User: The target is an anti-sigma factor antagonist.

Target sequence: MALPQLNVHRHDRNTHALLTLAGEIDLTTAPLVRAALTECLRDGIRTVDVDLTAITFCDGSGLNAFLTAYQIAHEAGTTVQLHHPPPPTARVIEITGSGFLLHELHALPRTPAARRVPAASGGAL

Starting antibody Fv, with heavy (HC) and light (LC) chains each numbered sequentially: VH: QVQLVQSGAEVKKPGASVKVSCETSGYTFLTYRLSWVRQAPGHGLEWMGWILPILDVENYAQKLQGRVTMTTDTSTSTAYMELRSLRSDDTAVYYCARMIKGDLALDYWGQGTLVTVSS VL: DIQMTQSPSSVSASVGDRVTITCRASQGIDNFLAWFQHKPGKAPKLLIYAASNLQSGVPSRFSGSGSGTDFTLTISSLQPEDFATYYCQQSDSARLTFGQGTRLEIK

Here is the predicted structure of the unmutated complex.
Amino acid sequence: MALPQLNVHRHDRNTHALLTLAGEIDLTTAPLVRAALTECLRDGIRTVDVDLTAITFCDGSGLNAFLTAYQIAHEAGTTVQLHHPPPPTARVIEITGSGFLLHELHALPRTPAARRVPAASGGAL
Amino acid sequence: QVQLVQSGAEVKKPGASVKVSCETSGYTFLTYRLSWVRQAPGHGLEWMGWILPILDVENYAQKLQGRVTMTTDTSTSTAYMELRSLRSDDTAVYYCARMIKGDLALDYWGQGTLVTVSS
Amino acid sequence: DIQMTQSPSSVSASVGDRVTITCRASQGIDNFLAWFQHKPGKAPKLLIYAASNLQSGVPSRFSGSGSGTDFTLTISSLQPEDFATYYCQQSDSARLTFGQGTRLEIK
Repeated sequence: MALPQLNVHRHDRNTHALLTLAGEIDLTTAPLVRAALTECLRDGIRTVDVDLTAITFCDGSGLNAFLTAYQIAHEAGTTVQLHHPPPPTARVIEITGSGFLLHELHALPRTPAARRVPAASGGAL
Repeated sequence: QVQLVQSGAEVKKPGASVKVSCETSGYTFLTYRLSWVRQAPGHGLEWMGWILPILDVENYAQKLQGRVTMTTDTSTSTAYMELRSLRSDDTAVYYCARMIKGDLALDYWGQGTLVTVSS
Repeated sequence: DIQMTQSPSSVSASVGDRVTITCRASQGIDNFLAWFQHKPGKAPKLLIYAASNLQSGVPSRFSGSGSGTDFTLTISSLQPEDFATYYCQQSDSARLTFGQGTRLEIK
């Protein structure tokens, strides 16, 4: 039994969820991300912001598994946005043609001490 | 054209179960949440729960937790609601309704199914 | 769960009257509020979603307003077909809740 190489932390504000990922995204950890997105959908979350600041590794296989979960969320009407990918992770996202996930990041400020995401989508509360 | 067509009226005794079906057409069944709502005689509308077919995930009203099961058959685009351990106060008209993506308001409704629970 | 309280519980009015029905949520629900019309023997019908958006096919005499906790449905000039029970419903939580309903009767 291997220790988890990815930690997923969820913080909700109404129907907006912030998922903070720390560690590695690959085939062995992708199920954790898929499970977190599935629970967001179960809870009626409208917008999921994924904070990638603490990701240390991401390969194409892990990203592809994440894109499958993204597609399901998108088809069910839930917005998923990726934020603050470290340069190696951002490169994998761009090389695999998944840059569209990054187009919505520009509205969210980076807050190193708090790692919060403003509730820009879904209106003010 | 969106349609939700429900199964016919049922008469049950206390302690029994009932399973109501909702056959959908005219939209992408997999990607819309579908709610069940009931109305007992002389009472208002009561939300029972919803199911999201593409993930087979559900959310149930607190009061019904443990007594209700919502399922789907994706090959026929049909949703089911099963209510167990029926009581006389479960007598109601049961509706299925599609939920708008993102907003989750109930935009299209089935015709309703009367379930009568009596000894 | 979020409680939805409607006021009044019933109202008597005449054709041509302006009627206002209110709905209060037990906590902030942003604009995730819908209004439904329900007539005996028929399925409920969506009128307004997102507090103020008129559903397709609904007459423009219906309007909705409000945000946060306090919401209003207005019928600007009652027609004979508008006599029904009206429900508000919140969808801010994954567990939806309805108000208790407001019965609109002919005077």

Every structure and outcome here is computed, and none rests on binding measurements.

What does HC W50→Q/LC F32→Q do? HC W50 rests against target R42, and LC F32 against target R46.

Model: This variant is much less likely to bind, by the model, and has no reliable pose. Losing aromatic faces beside two arginines may be costly, but the changes cannot be separated. The start remains the template.

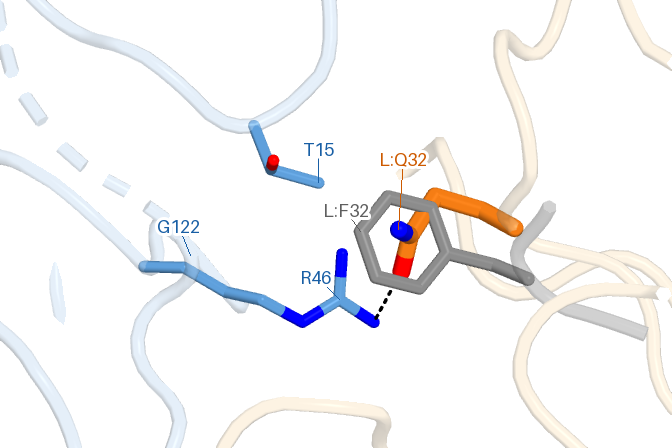
LC F32→Q near target T15, R46 and G122, with the old side chain gray, the new one orange and target residues blue. Throughout, dashed lines are the polar contacts of just the one model drawn; the discussion ignores those that don't recur across predictions.

User: And HC W50→V/E58→T? Both touch target R42, E58 through a backbone hydrogen bond.

Model: Predicted binding is tighter, and this becomes the template. HC T58 keeps the backbone bond, while V50 makes no consistent contact. The tryptophan appears dispensable here, though neither change can be credited alone.

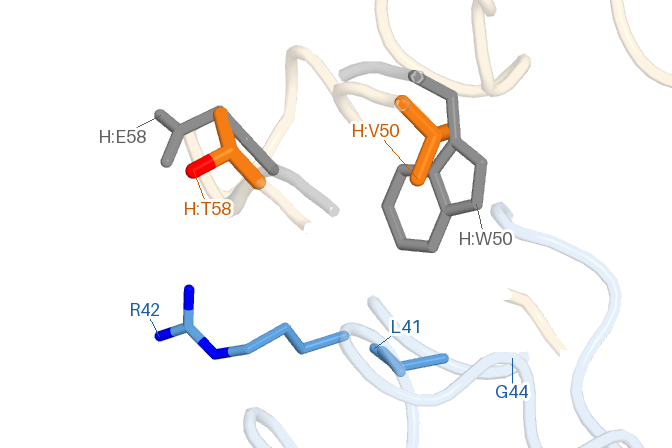
HC W50→V/E58→T with target L41, R42 and G44.

User: LC G28, in CDR-L1, just grazes target N14. What about G28→D?

Model: Predicted binding is essentially unchanged, so the template stays. The aspartate also only brushes N14, probably too peripheral to matter.

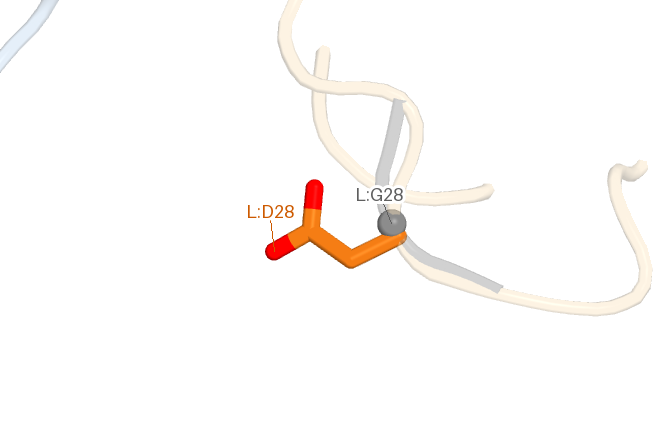
LC G28→D, with the old binder overlaid on the new pose and no target residue close enough to draw.

User: What about HC I54→Y, where CDR-H2 meets target I72?

Model: The model makes binding far less likely and finds no dependable pose. A long, polar-tipped ring may fit poorly against this helix.

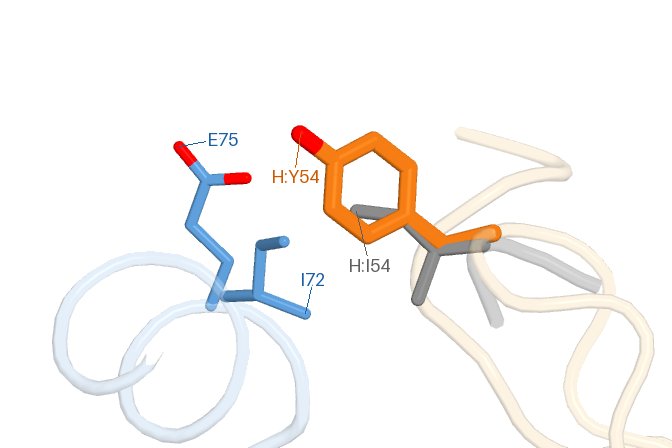
HC I54→Y, overlaid on the earlier pose, with target I72 and E75.

User: How does HC L55→M/K101→G fare? L55 nestles against target T38, L41 and I72; K101 bonds to the target's E75 backbone and touches A76 and G77.

Model: It is predicted to bind much more weakly, with no trustworthy pose. Methionine may fill the hydrophobic patch less well, and glycine removes a contacting side chain while loosening CDR-H3. Either could be responsible.

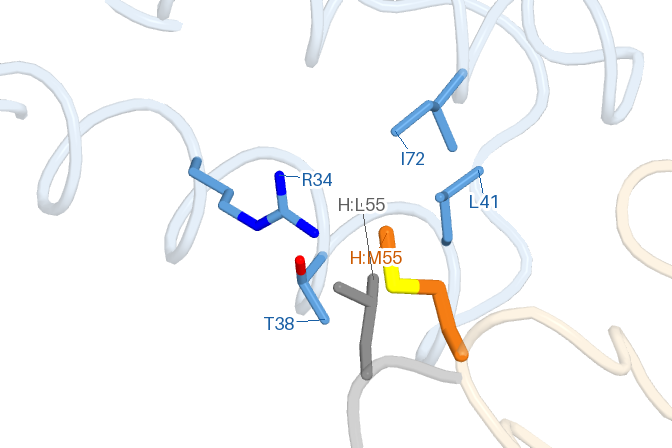
HC L55→M with target R34, T38, L41 and I72.

User: HC L52 lies against target L41 and A76. What happens with L52→I?

Model: Predicted binding weakens sharply. Isoleucine keeps L41 but loses A76, although HC R33 gains a bond to the A76 backbone. Branching nearer the main chain probably keeps it from spanning both helices.

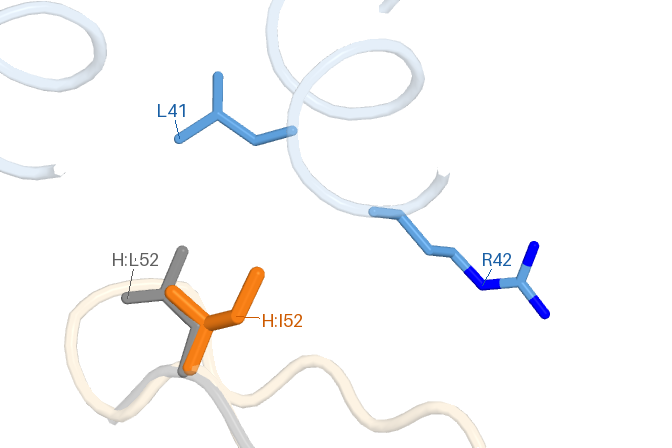
HC L52→I with target L41 and R42, the old binder overlaid on the new pose.

User: And HC T31→I, where CDR-H1 touches target E75?

Model: Binding becomes much less likely, by the model, and no convincing pose emerges. A larger, wholly nonpolar group may sit badly beside the glutamate.

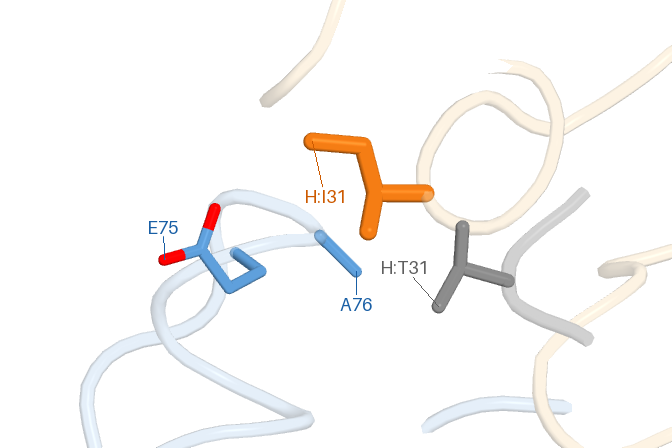
HC T31→I with target E75 and A76.

User: LC D92, in CDR-L3, only skims target N14, T15 and R46. What does D92→Q do?

Model: The variant is predicted to bind more tightly and becomes the template. LC Q92 hydrogen-bonds to R46 through its backbone, so the neutral residue may help by letting the loop settle closer.

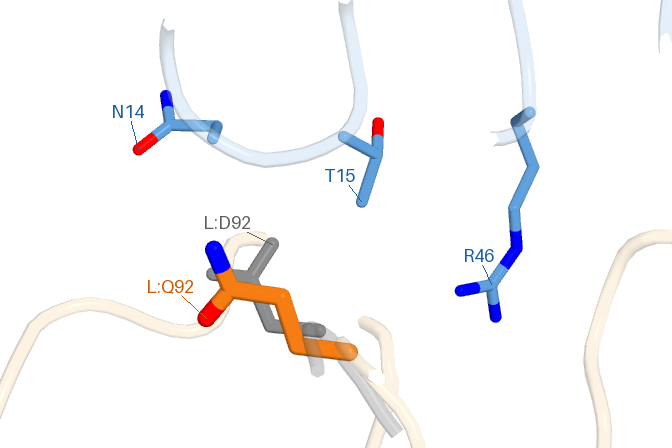
LC D92→Q with target N14, T15 and R46.

User: What about HC T31→W/LC F32→D? HC T31 touches target E75, and LC F32 now contacts target T15 and R46.

Model: Much weaker binding is predicted. HC W31 still meets E75, as K101 now does, and LC D32 forms a salt bridge with R46. However, R46 loses its contact with HC L104 and its bond to LC Q92. The charge pair may not repay those losses, though the tryptophan could also be at fault.

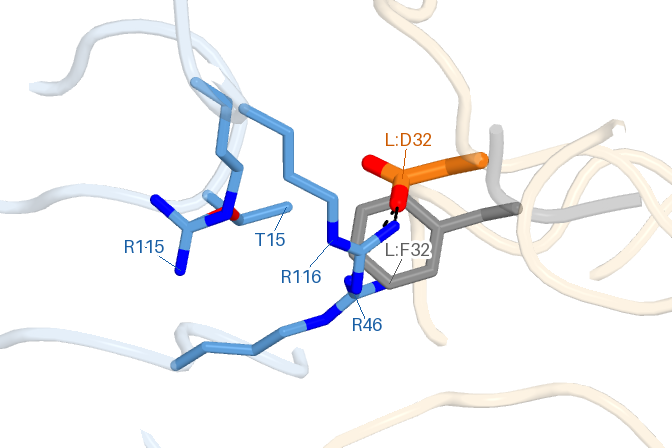
LC F32→D with target T15, R46, R115 and R116.

User: LC Q92 has that backbone bond to target R46. How about Q92→W?

Model: By the model, this is less likely to bind. Tryptophan keeps the bond and leans on target N14 and T15, but the pose shifts and LC A94 loses its backbone bond with target D43. The bulk seems to push the binder out of register, and glutamine stays.

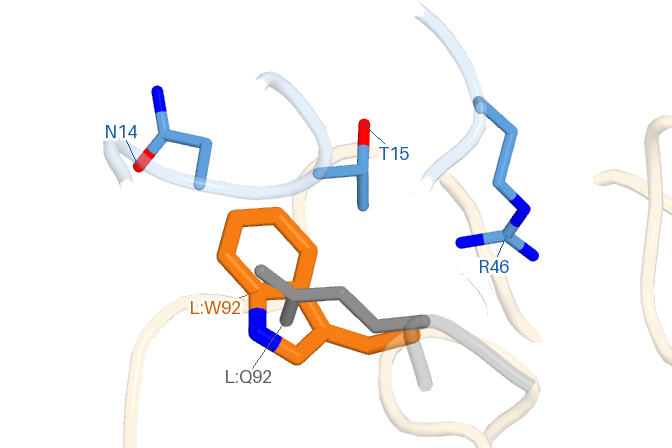
LC Q92→W with target N14, T15 and R46, the old binder overlaid on the new pose.

User: And HC L52→Y, at the contact with target L41 and A76?

Model: It is predicted to bind far more weakly, without a reliable pose. Taken with the isoleucine result, this suggests a space suited to leucine's size and shape.

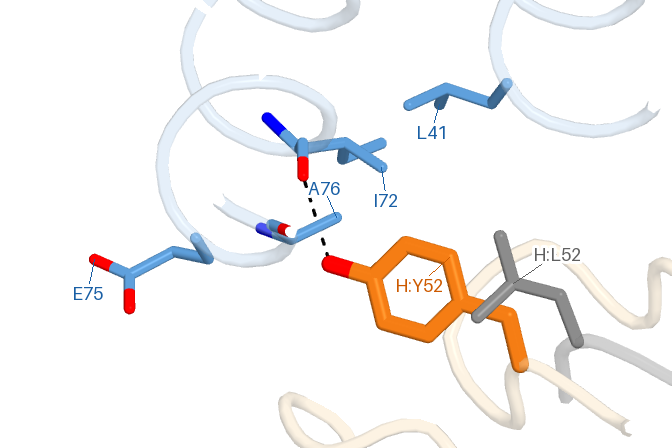
HC L52→Y with target L41, I72, E75 and A76.

User: LC A94 sits against target D43, and their backbones share a hydrogen bond. What does A94→E do?

Model: The modelled chance of binding drops steeply. Glutamate loses D43 and only grazes target L41, R42 and G44. HC N59 loses its bond to the R42 backbone, although HC K101 gains contact with target G77. Crowding and repulsion from D43 are plausible causes.

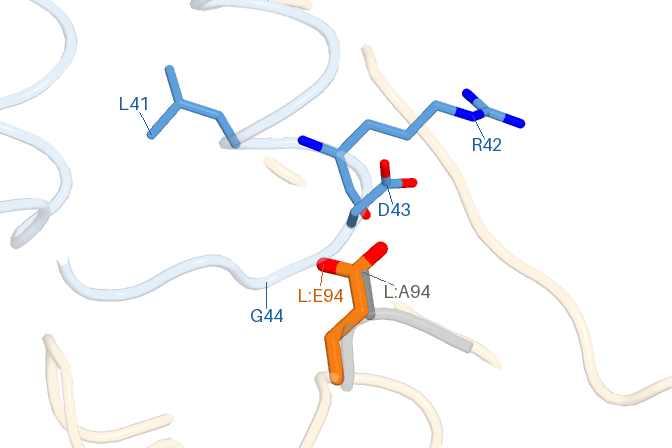
LC A94→E with target L41, R42, D43 and G44.

User: What about HC K101→N? The lysine bonds to the target's E75 backbone and touches A76.

Model: The variant is about as likely to bind, by the model, so lysine stays. Asparagine keeps both contacts, and HC R33 adds a bond to the A76 backbone. Hydrogen bonding seems to matter more here than positive charge.

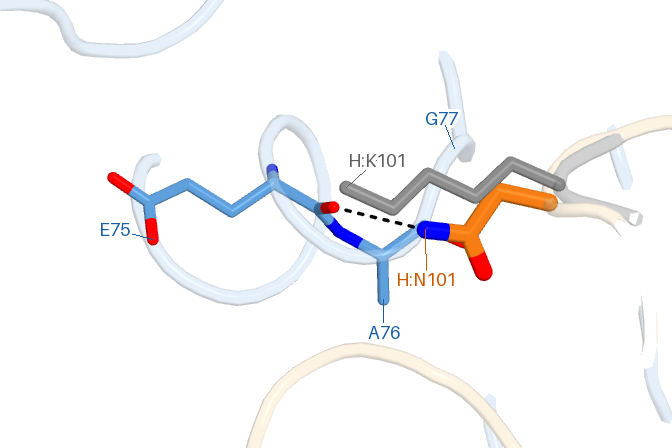
HC K101→N with target E75, A76 and G77.

User: How does HC L55→M/LC F32→I fare? HC L55 covers target T38, L41 and I72, and LC F32 covers target T15 and R46.

Model: Predicted binding is far weaker, and the pose is unresolved. Both replacements are hydrophobic, so shape may matter. Every variant altering either position does badly, but always with a second change, leaving the blame uncertain.

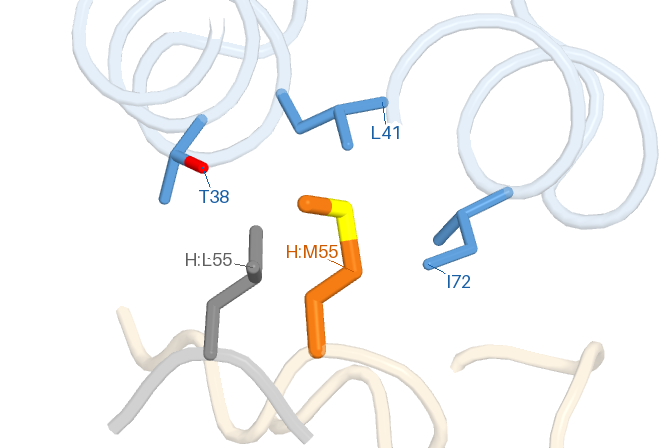
HC L55→M with target T38, L41 and I72.

User: HC D103 and LC S91 both bond to target R46 through their backbones. What about HC D103→W/LC S91→E?

Model: This pair is predicted to bind more weakly. LC E91 keeps its bond, but HC W103 gives up R46 and rests on target A113. The pose moves, and LC A94 loses its bond with target D43. Either larger side chain could be disturbing the fit around R46.

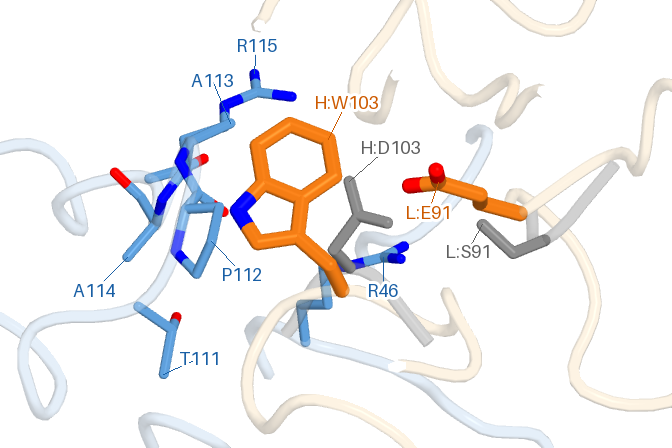
HC D103→W/LC S91→E with target R46 and T111 through R115, the old binder overlaid on the new pose.

User: HC G102, in CDR-H3, also has a backbone bond to target R46. What does G102→R do?

Model: Binding is more likely, by the model, and this becomes the template. Arginine keeps that bond, lies along R46, and adds hydrogen bonds to the target's R46 and G77 backbones and to T47 and T79. Its reach and multiple donors probably engage polar groups that glycine leaves unused.

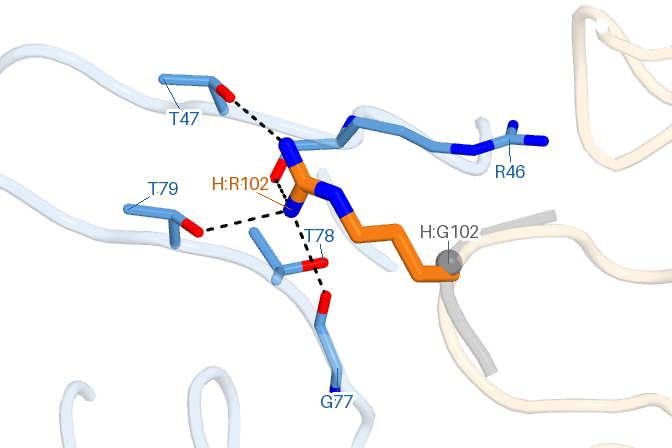
HC G102→R with target R46, T47, G77, T78 and T79.

User: And HC L104→M? The leucine rests on target R46.

Model: Predicted binding hardly changes, so leucine stays. Methionine touches target G44 as well as R46, while LC A94 loses its backbone bond with target D43. The gain and loss may cancel.

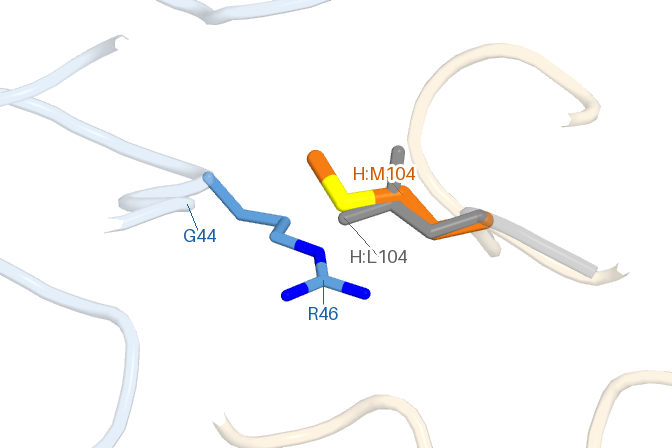
HC L104→M with target G44 and R46.

User: Which design comes out best overall?

Model: The one carrying HC W50→V/E58→T/G102→R and LC D92→Q. It is predicted to bind much more tightly than the start, with a confidently modelled interface.

Its sequence: VH: QVQLVQSGAEVKKPGASVKVSCETSGYTFLTYRLSWVRQAPGHGLEWMGVILPILDVTNYAQKLQGRVTMTTDTSTSTAYMELRSLRSDDTAVYYCARMIKRDLALDYWGQGTLVTVSS VL: DIQMTQSPSSVSASVGDRVTITCRASQGIDNFLAWFQHKPGKAPKLLIYAASNLQSGVPSRFSGSGSGTDFTLTISSLQPEDFATYYCQQSQSARLTFGQGTRLEIK

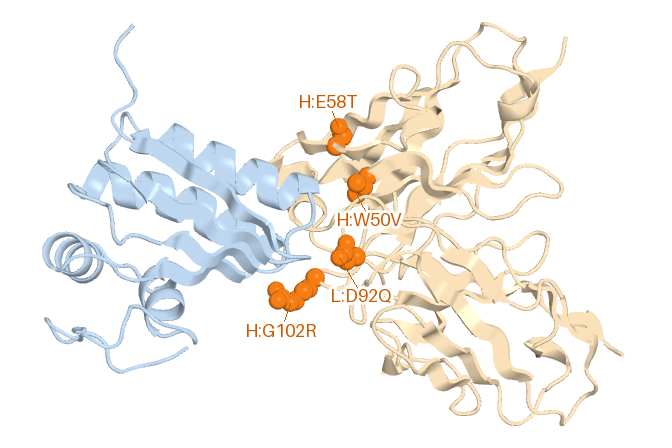
The whole final complex, with the target pale blue, the binder pale orange and side chains that differ from the start as orange spheres.

User: What does this target want from a binder?

Model: The predictions favor aliphatic side chains on the target's helical patch of T38, L41, I72 and A76: leucine at HC 52, isoleucine at HC 54 and probably leucine at HC 55. Beside target E75, they favor a small polar threonine at HC 31 and a hydrogen-bond donor, lysine or asparagine, at HC 101.

Target R46 is the hub, held by backbone bonds from HC 102 and 103 and LC 91 and 92, and flanked by LC F32 and leucine or methionine at HC 104. Arginine is preferred at HC 102, reaching target T47, G77 and T79, and glutamine at LC 92. Along target L41 to D43, the favored design has hydrogen bonds from HC R33, T58 and N59, and a small alanine at LC 94.

The predictions argue against tyrosine at HC 52 or 54, isoleucine at HC 31 or 52, tryptophan at LC 92 and an acid facing target D43. Added contacts seem to help when the existing fit survives them.